# Design review: a nanobody against a Selenomonadaceae mRNA interferase

The nanobody covered two neighbouring surfaces of an mRNA interferase from Selenomonadaceae. One was a largely hydrophobic patch on the target's strands, and the other a group of loops rich in lysine and other polar residues. All structures and binding outcomes described here came from computational prediction, and none was measured.

Target sequence: MKQGDIILVNFNPVSGHEQGNFRPALIIDRDDVPLPSNLHIVIPITTKTKNYPLELPLPKTMKTKGFALPFQIRVLDVISRKASVVEHAPKDFVEQCCNITSQLIKA

Starting nanobody: QLQLVESGGGLVQAGGSMRLSCAASGSVSDYLMGWHRQAPGKQRELVAAIFLGKTILDDSVKGRFTISRDNTKNTVYLQMNSLKVEDTAVYYCARTDFDDDDDYTYWGQGTQVTVSS

The two are predicted to dock like this:
């Protein structure tokens, strides 16, 4: 799994329930500075918009539809959460997501 | 209002095969489509799911069950092979729409699968 991959990943395996909360997310961490274990930094993708100022619509050319939420960063163990790659996002879109995220945490 | 209608359930002998169908009144192509089951006295559990051609199978059915879909017919299938008595349950079709706060899942009414020994 690499930066720009859209993954289907279990966001909430907590509470021992087997109902699974699989949803799409975008991997945004760099390929050249890998995180420990199987950790990746991801942002979730939704099918519904609430017109938040920082929502980014996915490019129309993608099979995955919806909006990325760069302000909802998660760090997930993608192996224990049974992640699988479904698509790869265009580089320009990934850069937009990363720019928003870096602006939110810049001192 | 999305409607999901399961069919194809019934009685089957252990070791047998059965195919479930889920007809949707709307699109299945852009969503997580899944099959869940609930045995008497147990919690409902995810059996299989499919999203953009990628599939998830619960470990208990891996190698025996296959999920597929036909986007032109808005239909999702569960092929069940090498059935066991413990596969006896009501099987539910589900569509999950992703939200920023929480996901929303549409459920069918279910179809009974009974596996006799």
């Amino acid at each position: 799994m690499k930066q720009g991959d859209i993954i289907l990943v279990n966001f909430n395996p907590v509470s021992g329930h087997e109902q699974g909360n699989f949803r799409p997310a975008l991997i945004i961490d760099r390929d050249d500075v890998p995180l420990p274990s199987n950790l990746h930094i991801v942002i979730p993708i939704t099918t519904k918009t609430k017109n938040y100022p920082l929502e980014l619509p996915l490019p129309k050319t993608m099979k995955t539809k919806g909006f990325a939420l760069p302000f909802q960063i998660r760090v997930l163990d993608v192996i224990s959460r049974k992640a699988s790659v479904v698509e790869h996002a265009p580089k320009d879109f990934v850069e937009q997501c990363c720019n928003i995220t870096s602006q939110l945490i810049k001192a | 209002q999305l409607q999901l209608v399961e069919s194809g359930g019934g009685l089957v002998q252990a070791g047998g095969s059965m195919r479930l169908s889920c007809a949707a009144s709307g699109s299945v192509s852009d969503y997580l489509m899944g099959w869940h089951r609930q045995a008497p006295g147990k919690q409902r559990e995810l059996v299989a799911a499919i999203f953009l051609g990628k599939t998830i199978l619960d470990d208990s059915v891996k190698g025996r069950f296959t999920i597929s879909r036909d986007n032109t017919k808005n239909t999702v299938y569960l092929q069940m092979n090498s059935l066991k008595v413990e596969d006896t349950a009501v099987y539910y079709c589900a569509r999950t729409d992703f939200d920023d706060d929480d996901d929303y899942t549409y459920w069918g009414q279910g179809t009974q699968v009974t596996v006799s020994s």

Residues are numbered sequentially along each chain, without an antibody numbering scheme. At the start, binder Leu32 in CDR1, Leu46 in the framework, and Phe51, Leu52 and Ile56 in CDR2 covered the patch around target Leu8, Phe22, Pro24 and Val86. The acidic CDR3 lay along target Arg23, Thr46, Thr47, Lys50 and Tyr52. Each trial was built on and compared with the best design so far, called the template.

## CDR3 and the target's loops

Trial 1 introduced T105Y in CDR3 and was predicted to be beneficial. The threonine had made no steady contact, whereas the longer tyrosine just reached target Gly20 and Asn21. Elsewhere, binder Asp59 gained a salt bridge to target Lys82, while target Lys50 lost its packing with binder Asp100 and its salt bridge with binder Asp101. These mixed changes did not clearly explain the gain. T105Y entered the template.

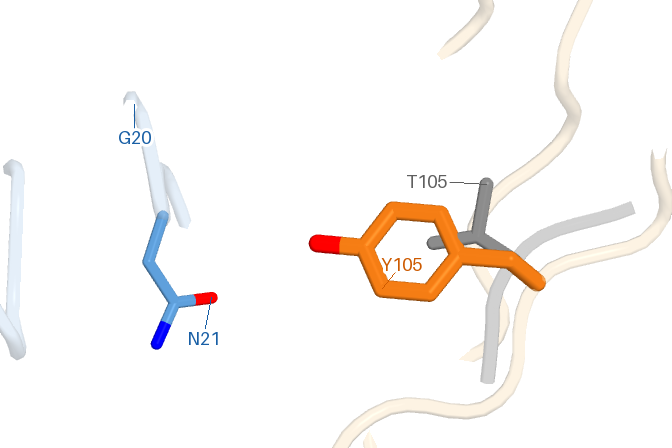
T105Y beside target Gly20 and Asn21, with the old side chain in gray, the new one in orange and target residues in blue. Each close-up shows one of several predicted models, with close polar atoms joined by dashes; only those that persist from model to model count as bonds in the text.

Trial 2 combined F98S and D100S in CDR3, and the pair came out ahead in the prediction. Binder Ser98 gave up the phenylalanine's packing against target Arg23 and Pro24, but kept the hydrogen bonds to Thr47 and added others to the backbone of Thr47 and Lys48. Binder Ser100 traded a salt bridge to target Lys50 and a hydrogen bond to Tyr52 for a backbone hydrogen bond to Gln72. Binder Asp97 also gained a salt bridge to target Lys48. The smaller side chains may have let the loop settle closer, and both were carried forward.

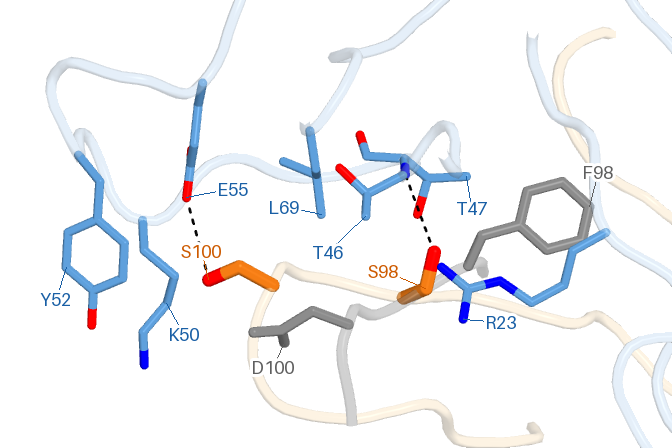
F98S and D100S among target Arg23, Thr46, Thr47, Lys50 and Tyr52.

## CDR2 on the strands

With F51Y in CDR2, trial 3 was predicted to bind more tightly. Both rings rested against target Leu8, Pro24 and Val86, so the contacts did not reveal what the hydroxyl added. Tyr51 joined the template.

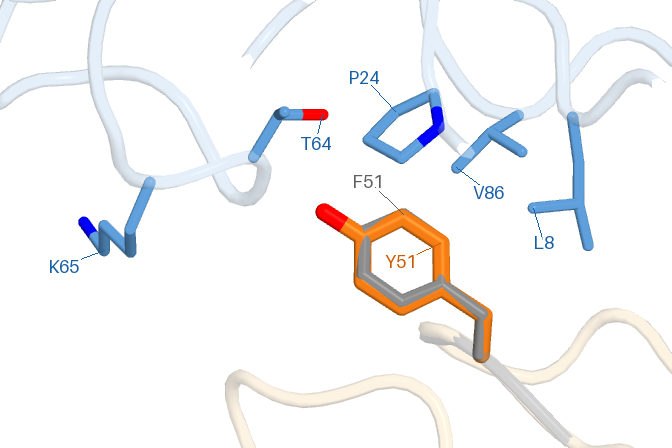
F51Y against target Leu8, Pro24 and Val86.

## CDR3 near target Asn21 and Lys50

Trial 4, Y105R in CDR3, was predicted to be neutral. In the template, binder Tyr105 now hydrogen-bonded to target Asn21. Arginine preserved that bond and added one to the backbone of target Gly20, without evident benefit. The template kept tyrosine.

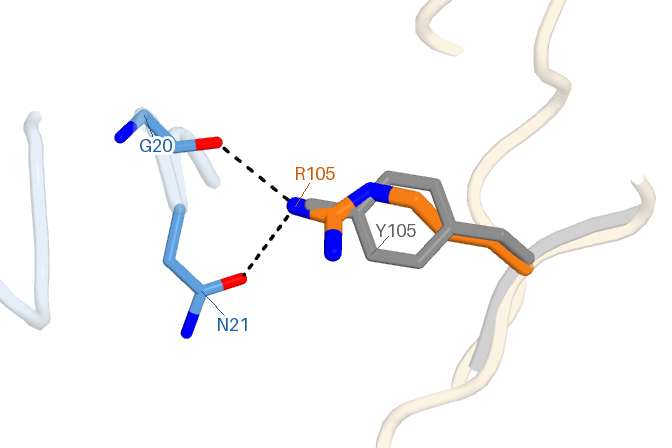
Y105R next to target Gly20 and Asn21.

The CDR3 substitution D101P, in trial 5, came out far behind in the prediction. The aspartate had formed a salt bridge with target Lys50 and had both packed against and hydrogen-bonded to Tyr52, whereas proline only grazed target Arg23. Binder Asp99 took over the salt bridge, but binder Asp97 and Ser98 lost bonds to target Lys48 and Thr47. Proline's constrained backbone may have distorted the loop beyond the substituted position.

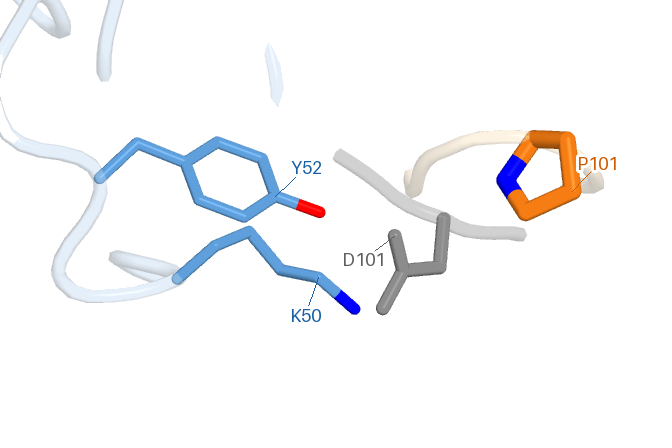
D101P with target Lys50 and Tyr52.

## CDR2 and CDR3 across both surfaces

Trial 6 paired K54F in CDR2 with S98W in CDR3 and was predicted to be strongly deleterious. In the template, binder Lys54 hydrogen-bonded to the backbone of target Val85 and lay against Val86, while binder Ser98 bonded to target Thr47 and Lys48. The variant could not be placed reliably on the target, so its contacts were unknown, and neither substitution could be blamed alone.

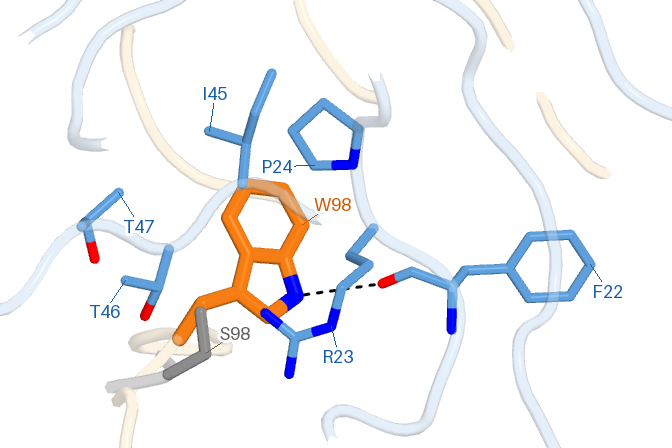
S98W near target Phe22, Arg23, Pro24 and Thr46.

In trial 7, I56W in CDR2 and S100Q in CDR3 together were predicted to bind far more weakly. Binder Trp56 stayed on target Phe22 but exchanged Leu8 for Lys82. Binder Gln100 packed against target Lys50 and Phe71 in place of Tyr52 and Leu69, and lacked the serine's hydrogen bond to Glu55. The salt bridge from binder Asp97 to target Lys48 also disappeared. Extra bulk at either site could have been responsible.

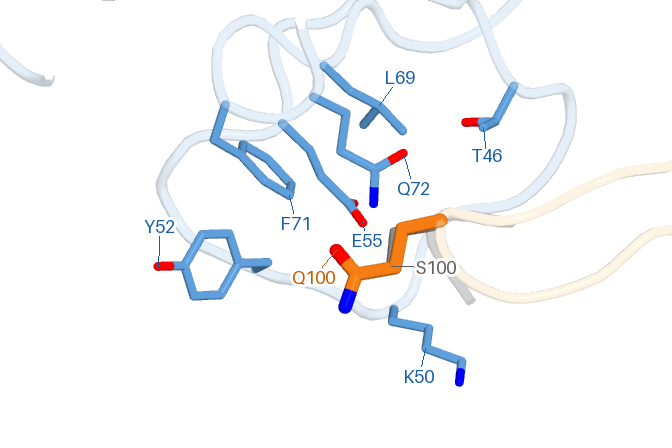
S100Q among target Lys50, Tyr52, Glu55, Leu69 and Phe71.

## The middle and base of CDR3

Trial 8 made S98W alone, which was predicted to be deleterious. Tryptophan added packing against target Phe22, Arg23 and Pro24, and the loop formed new backbone hydrogen bonds. However, the serine's side-chain bond to target Thr47 was gone, as was the packing of binder Tyr31 on target Thr47 and binder Ser100 on target Tyr52. The large ring seemed to win its contacts at its neighbours' expense. The loss was smaller than in trial 6, suggesting that K54F had added to the damage there.

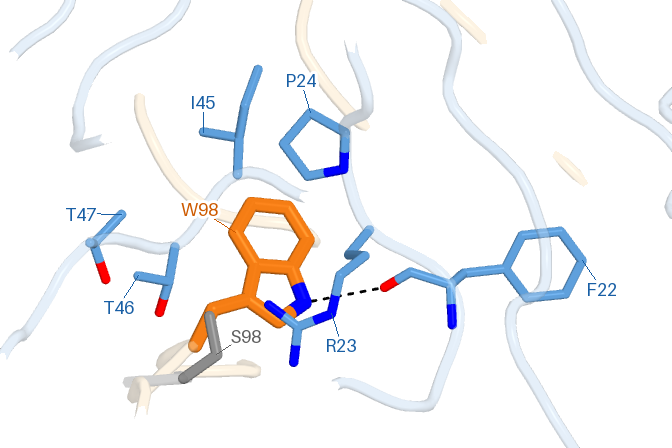
S98W beside target Phe22, Arg23, Pro24, Thr46 and Thr47.

Y105K, in trial 9, fell far behind the template in the prediction. It removed the tyrosine that bonded to target Asn21, and no dependable binding geometry emerged. Since arginine had been tolerated, positive charge alone was an unlikely cause. The position may prefer a flat hydrogen-bonding group, which tyrosine and arginine both offer.

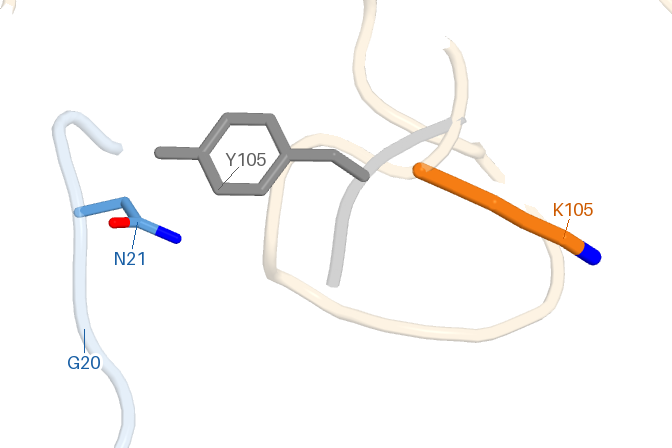
Y105K with target Gly20 and Asn21.

Trial 10 restored the starting residue with S98F and was predicted to bind more weakly. The ring regained target Arg23 and Pro24, but the backbone bond to target Lys48 and the hydroxyl's bond to Thr47 were lost. As with tryptophan, binder Ser100 no longer rested on target Tyr52. This supported a contribution from F98S itself in trial 2, probably because a small polar residue fitted better along the target backbone.

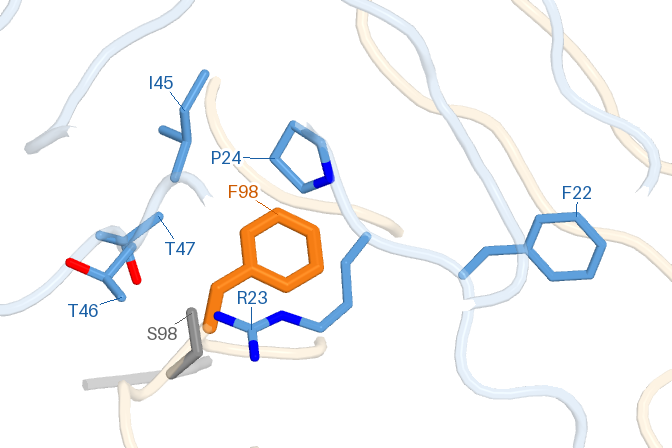
S98F near target Arg23, Pro24, Thr46 and Thr47.

For Y104P, in trial 11, the predicted effect was strongly deleterious. Binder Tyr104 had no lasting contact with the target, yet the proline variant yielded no trustworthy complex. The contacts left this unexplained, although a change in the shape of CDR3 was plausible.

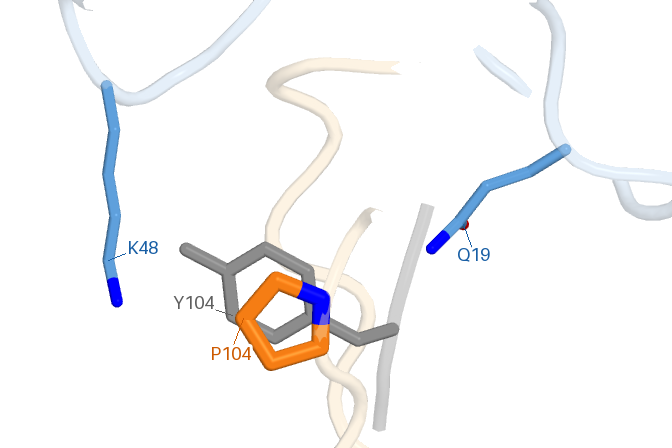
Y104P with target Gln19 and Lys48.

Trial 12 combined D97E with Y104W and came out far behind in the prediction. Binder Asp97 had packed against target Lys48 and formed a salt bridge with it, while binder Tyr104 had no steady partner there. Both substitutions kept the chemical class and added size, but the variant's position was too uncertain to assign contacts. Their effects could not be separated.

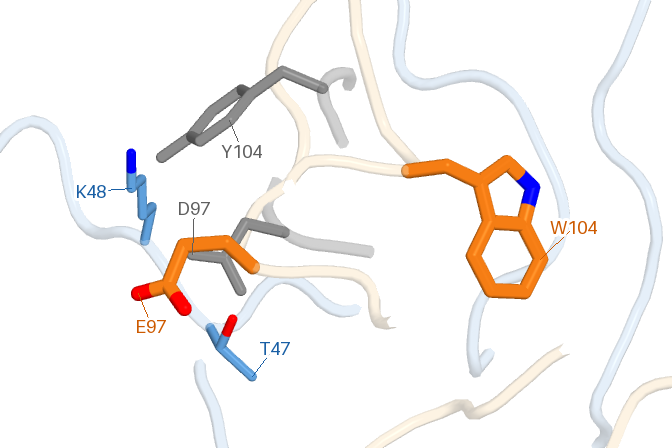
D97E and Y104W with target Thr47 and Lys48.

S100D, another return to a starting residue, was predicted to be deleterious in trial 13. Aspartate recovered the salt bridge to target Lys50 but lost the packing on Leu69. It also placed a negative charge near target Glu55, where serine had made a hydrogen bond. That repulsion probably helped outweigh the salt bridge, and the result indicated that D100S had value of its own.

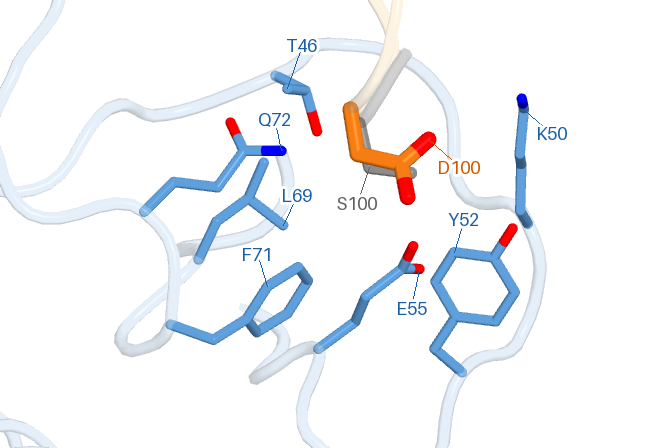
S100D among target Lys50, Tyr52, Glu55 and Leu69.

Trial 14, Y106W, came out level with the template in the prediction. The tyrosine had hydrogen-bonded to target Lys48, whereas tryptophan made no persistent contact, so that bond appeared dispensable. The substitution was not adopted.

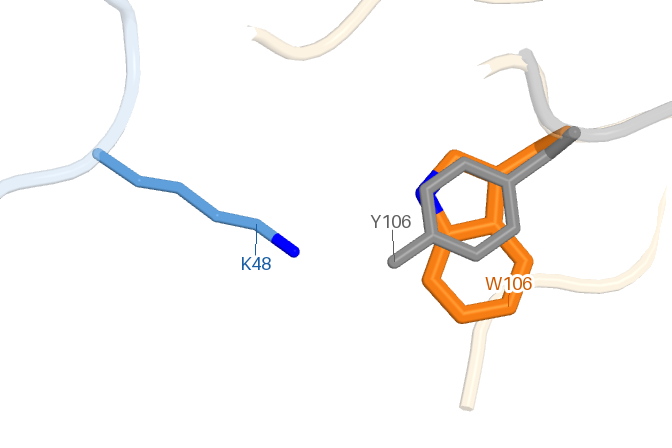
Y106W near target Lys48.

## The hydrophobic patch and the polar loops

Trial 15 enlarged a CDR2 ring with Y51W and was predicted to bind much more weakly. Tryptophan retained target Leu8, Pro24 and Val86 and also reached Ile6 and Thr64. No lost contact accounted for the result, though the larger ring may have crowded the site.

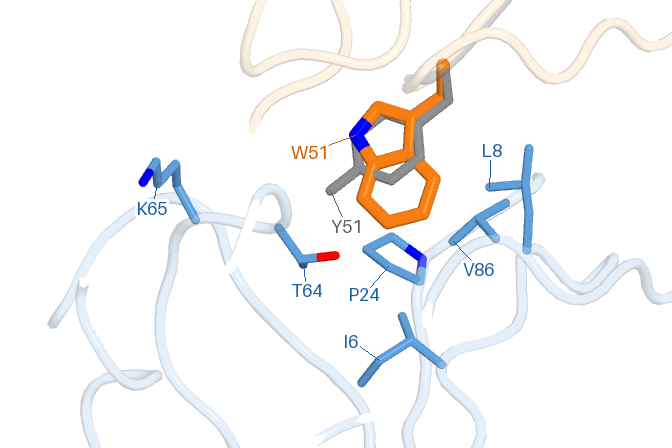
Y51W against target Ile6, Leu8, Pro24, Thr64 and Val86.

In trial 16, S100G in CDR3 was predicted to be strongly deleterious. Glycine kept the backbone bond to target Gln72 but lost the hydrogen bond to Glu55 and the packing on Tyr52 and Leu69. Binder Leu32, Ser98 and Asp103 also lost contacts, with target Leu8, Thr47 and Arg23 respectively. Small size was evidently insufficient, and serine's hydroxyl and less flexible backbone may both have mattered.

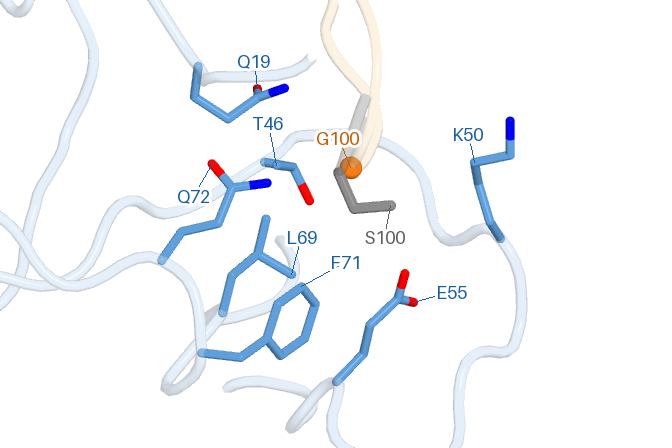
S100G with target Glu55, Leu69 and Gln72.

Y51I and D58N, both in CDR2, put trial 17 far behind in the prediction. Isoleucine replaced the ring that had covered target Leu8, Pro24 and Val86, while binder Asp58 had made no steady target contact. The variant had no reliable placement. Losing the ring was a plausible cause, but D58N could not be excluded.

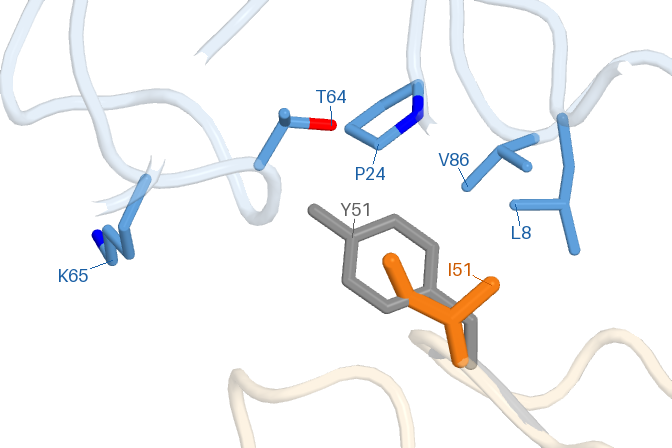
Y51I laid onto the template's pose, with target Leu8, Pro24 and Val86.

Trial 18 placed Y104D in CDR3, and predicted binding was far weaker. As with proline, there was no steady target contact to lose, and the resulting complex was uncertain. Together these variants suggested that binder Tyr104 supported the loop's conformation from within the nanobody.

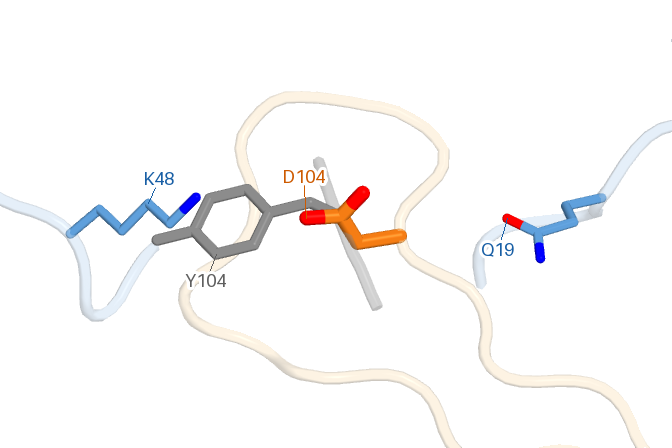
Y104D with target Gln19 and Lys48.

D103T in CDR3 was predicted to be neutral in trial 19. The aspartate had formed a salt bridge with target Arg23 and a hydrogen bond with Asn21, whereas threonine only brushed them. Binder Tyr105 also lost its bond to target Asn21. These interactions apparently contributed little net benefit, and the template was left unchanged.

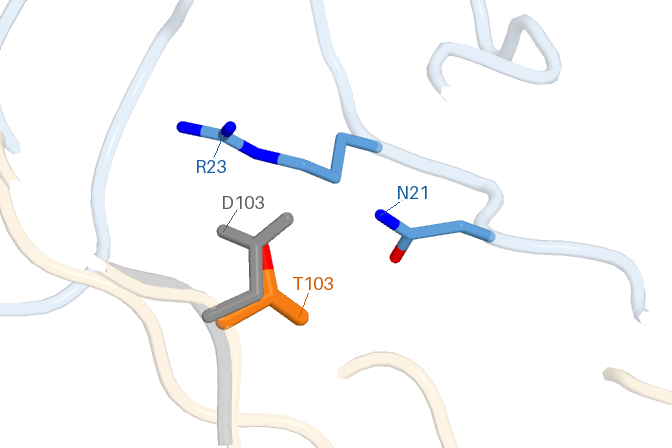
D103T beside target Asn21 and Arg23.

## The whole interface

The best design was the template from trial 3, carrying F51Y, F98S, D100S and T105Y. It came out far ahead of the start in the prediction, with a confidently modelled interface.

Final nanobody: QLQLVESGGGLVQAGGSMRLSCAASGSVSDYLMGWHRQAPGKQRELVAAIYLGKTILDDSVKGRFTISRDNTKNTVYLQMNSLKVEDTAVYYCARTDSDSDDDYYYWGQGTQVTVSS

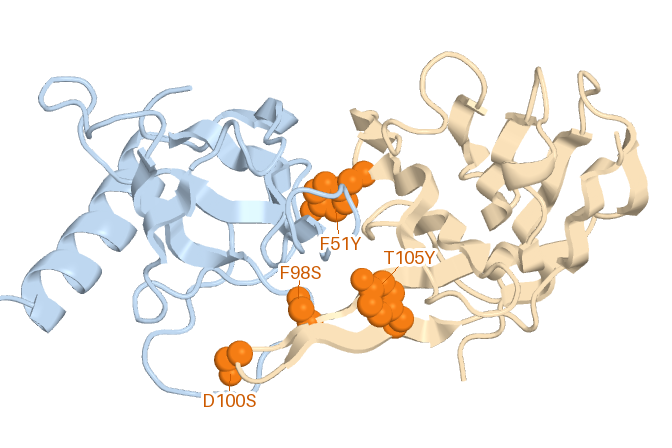
The final complex, with the target in pale blue, the binder in pale orange and side chains that differ from the start as orange spheres.

On the strands, the predictions favored tyrosine at binder position 51, over target Leu8, Pro24 and Val86. Phenylalanine did less well there, and tryptophan much worse. Binder Leu32, Leu46, Leu52 and Ile56 completed the hydrophobic cover, with Lys54 at its edge, although none was varied alone.

Along the loops, the predictions favored small hydrogen-bonding side chains: binder Ser98 against the backbone of target Thr47 and Lys48, and binder Ser100 beside target Glu55. Binder Asp97 and Asp101 paired with target Lys48 and Lys50, though the value of their charges was not isolated. Binder position 104 was best left as tyrosine, position 105 suited tyrosine or arginine, and D103T and Y106W were tolerated.

The binder substitutions that the predictions disfavored were aromatic bulk at 98, aspartate or glycine at 100, proline at 101, proline or aspartate at 104, and lysine at 105. Overall, they favored side chains that fitted the site and preserved the shape of CDR3, even where a larger residue touched more of the target.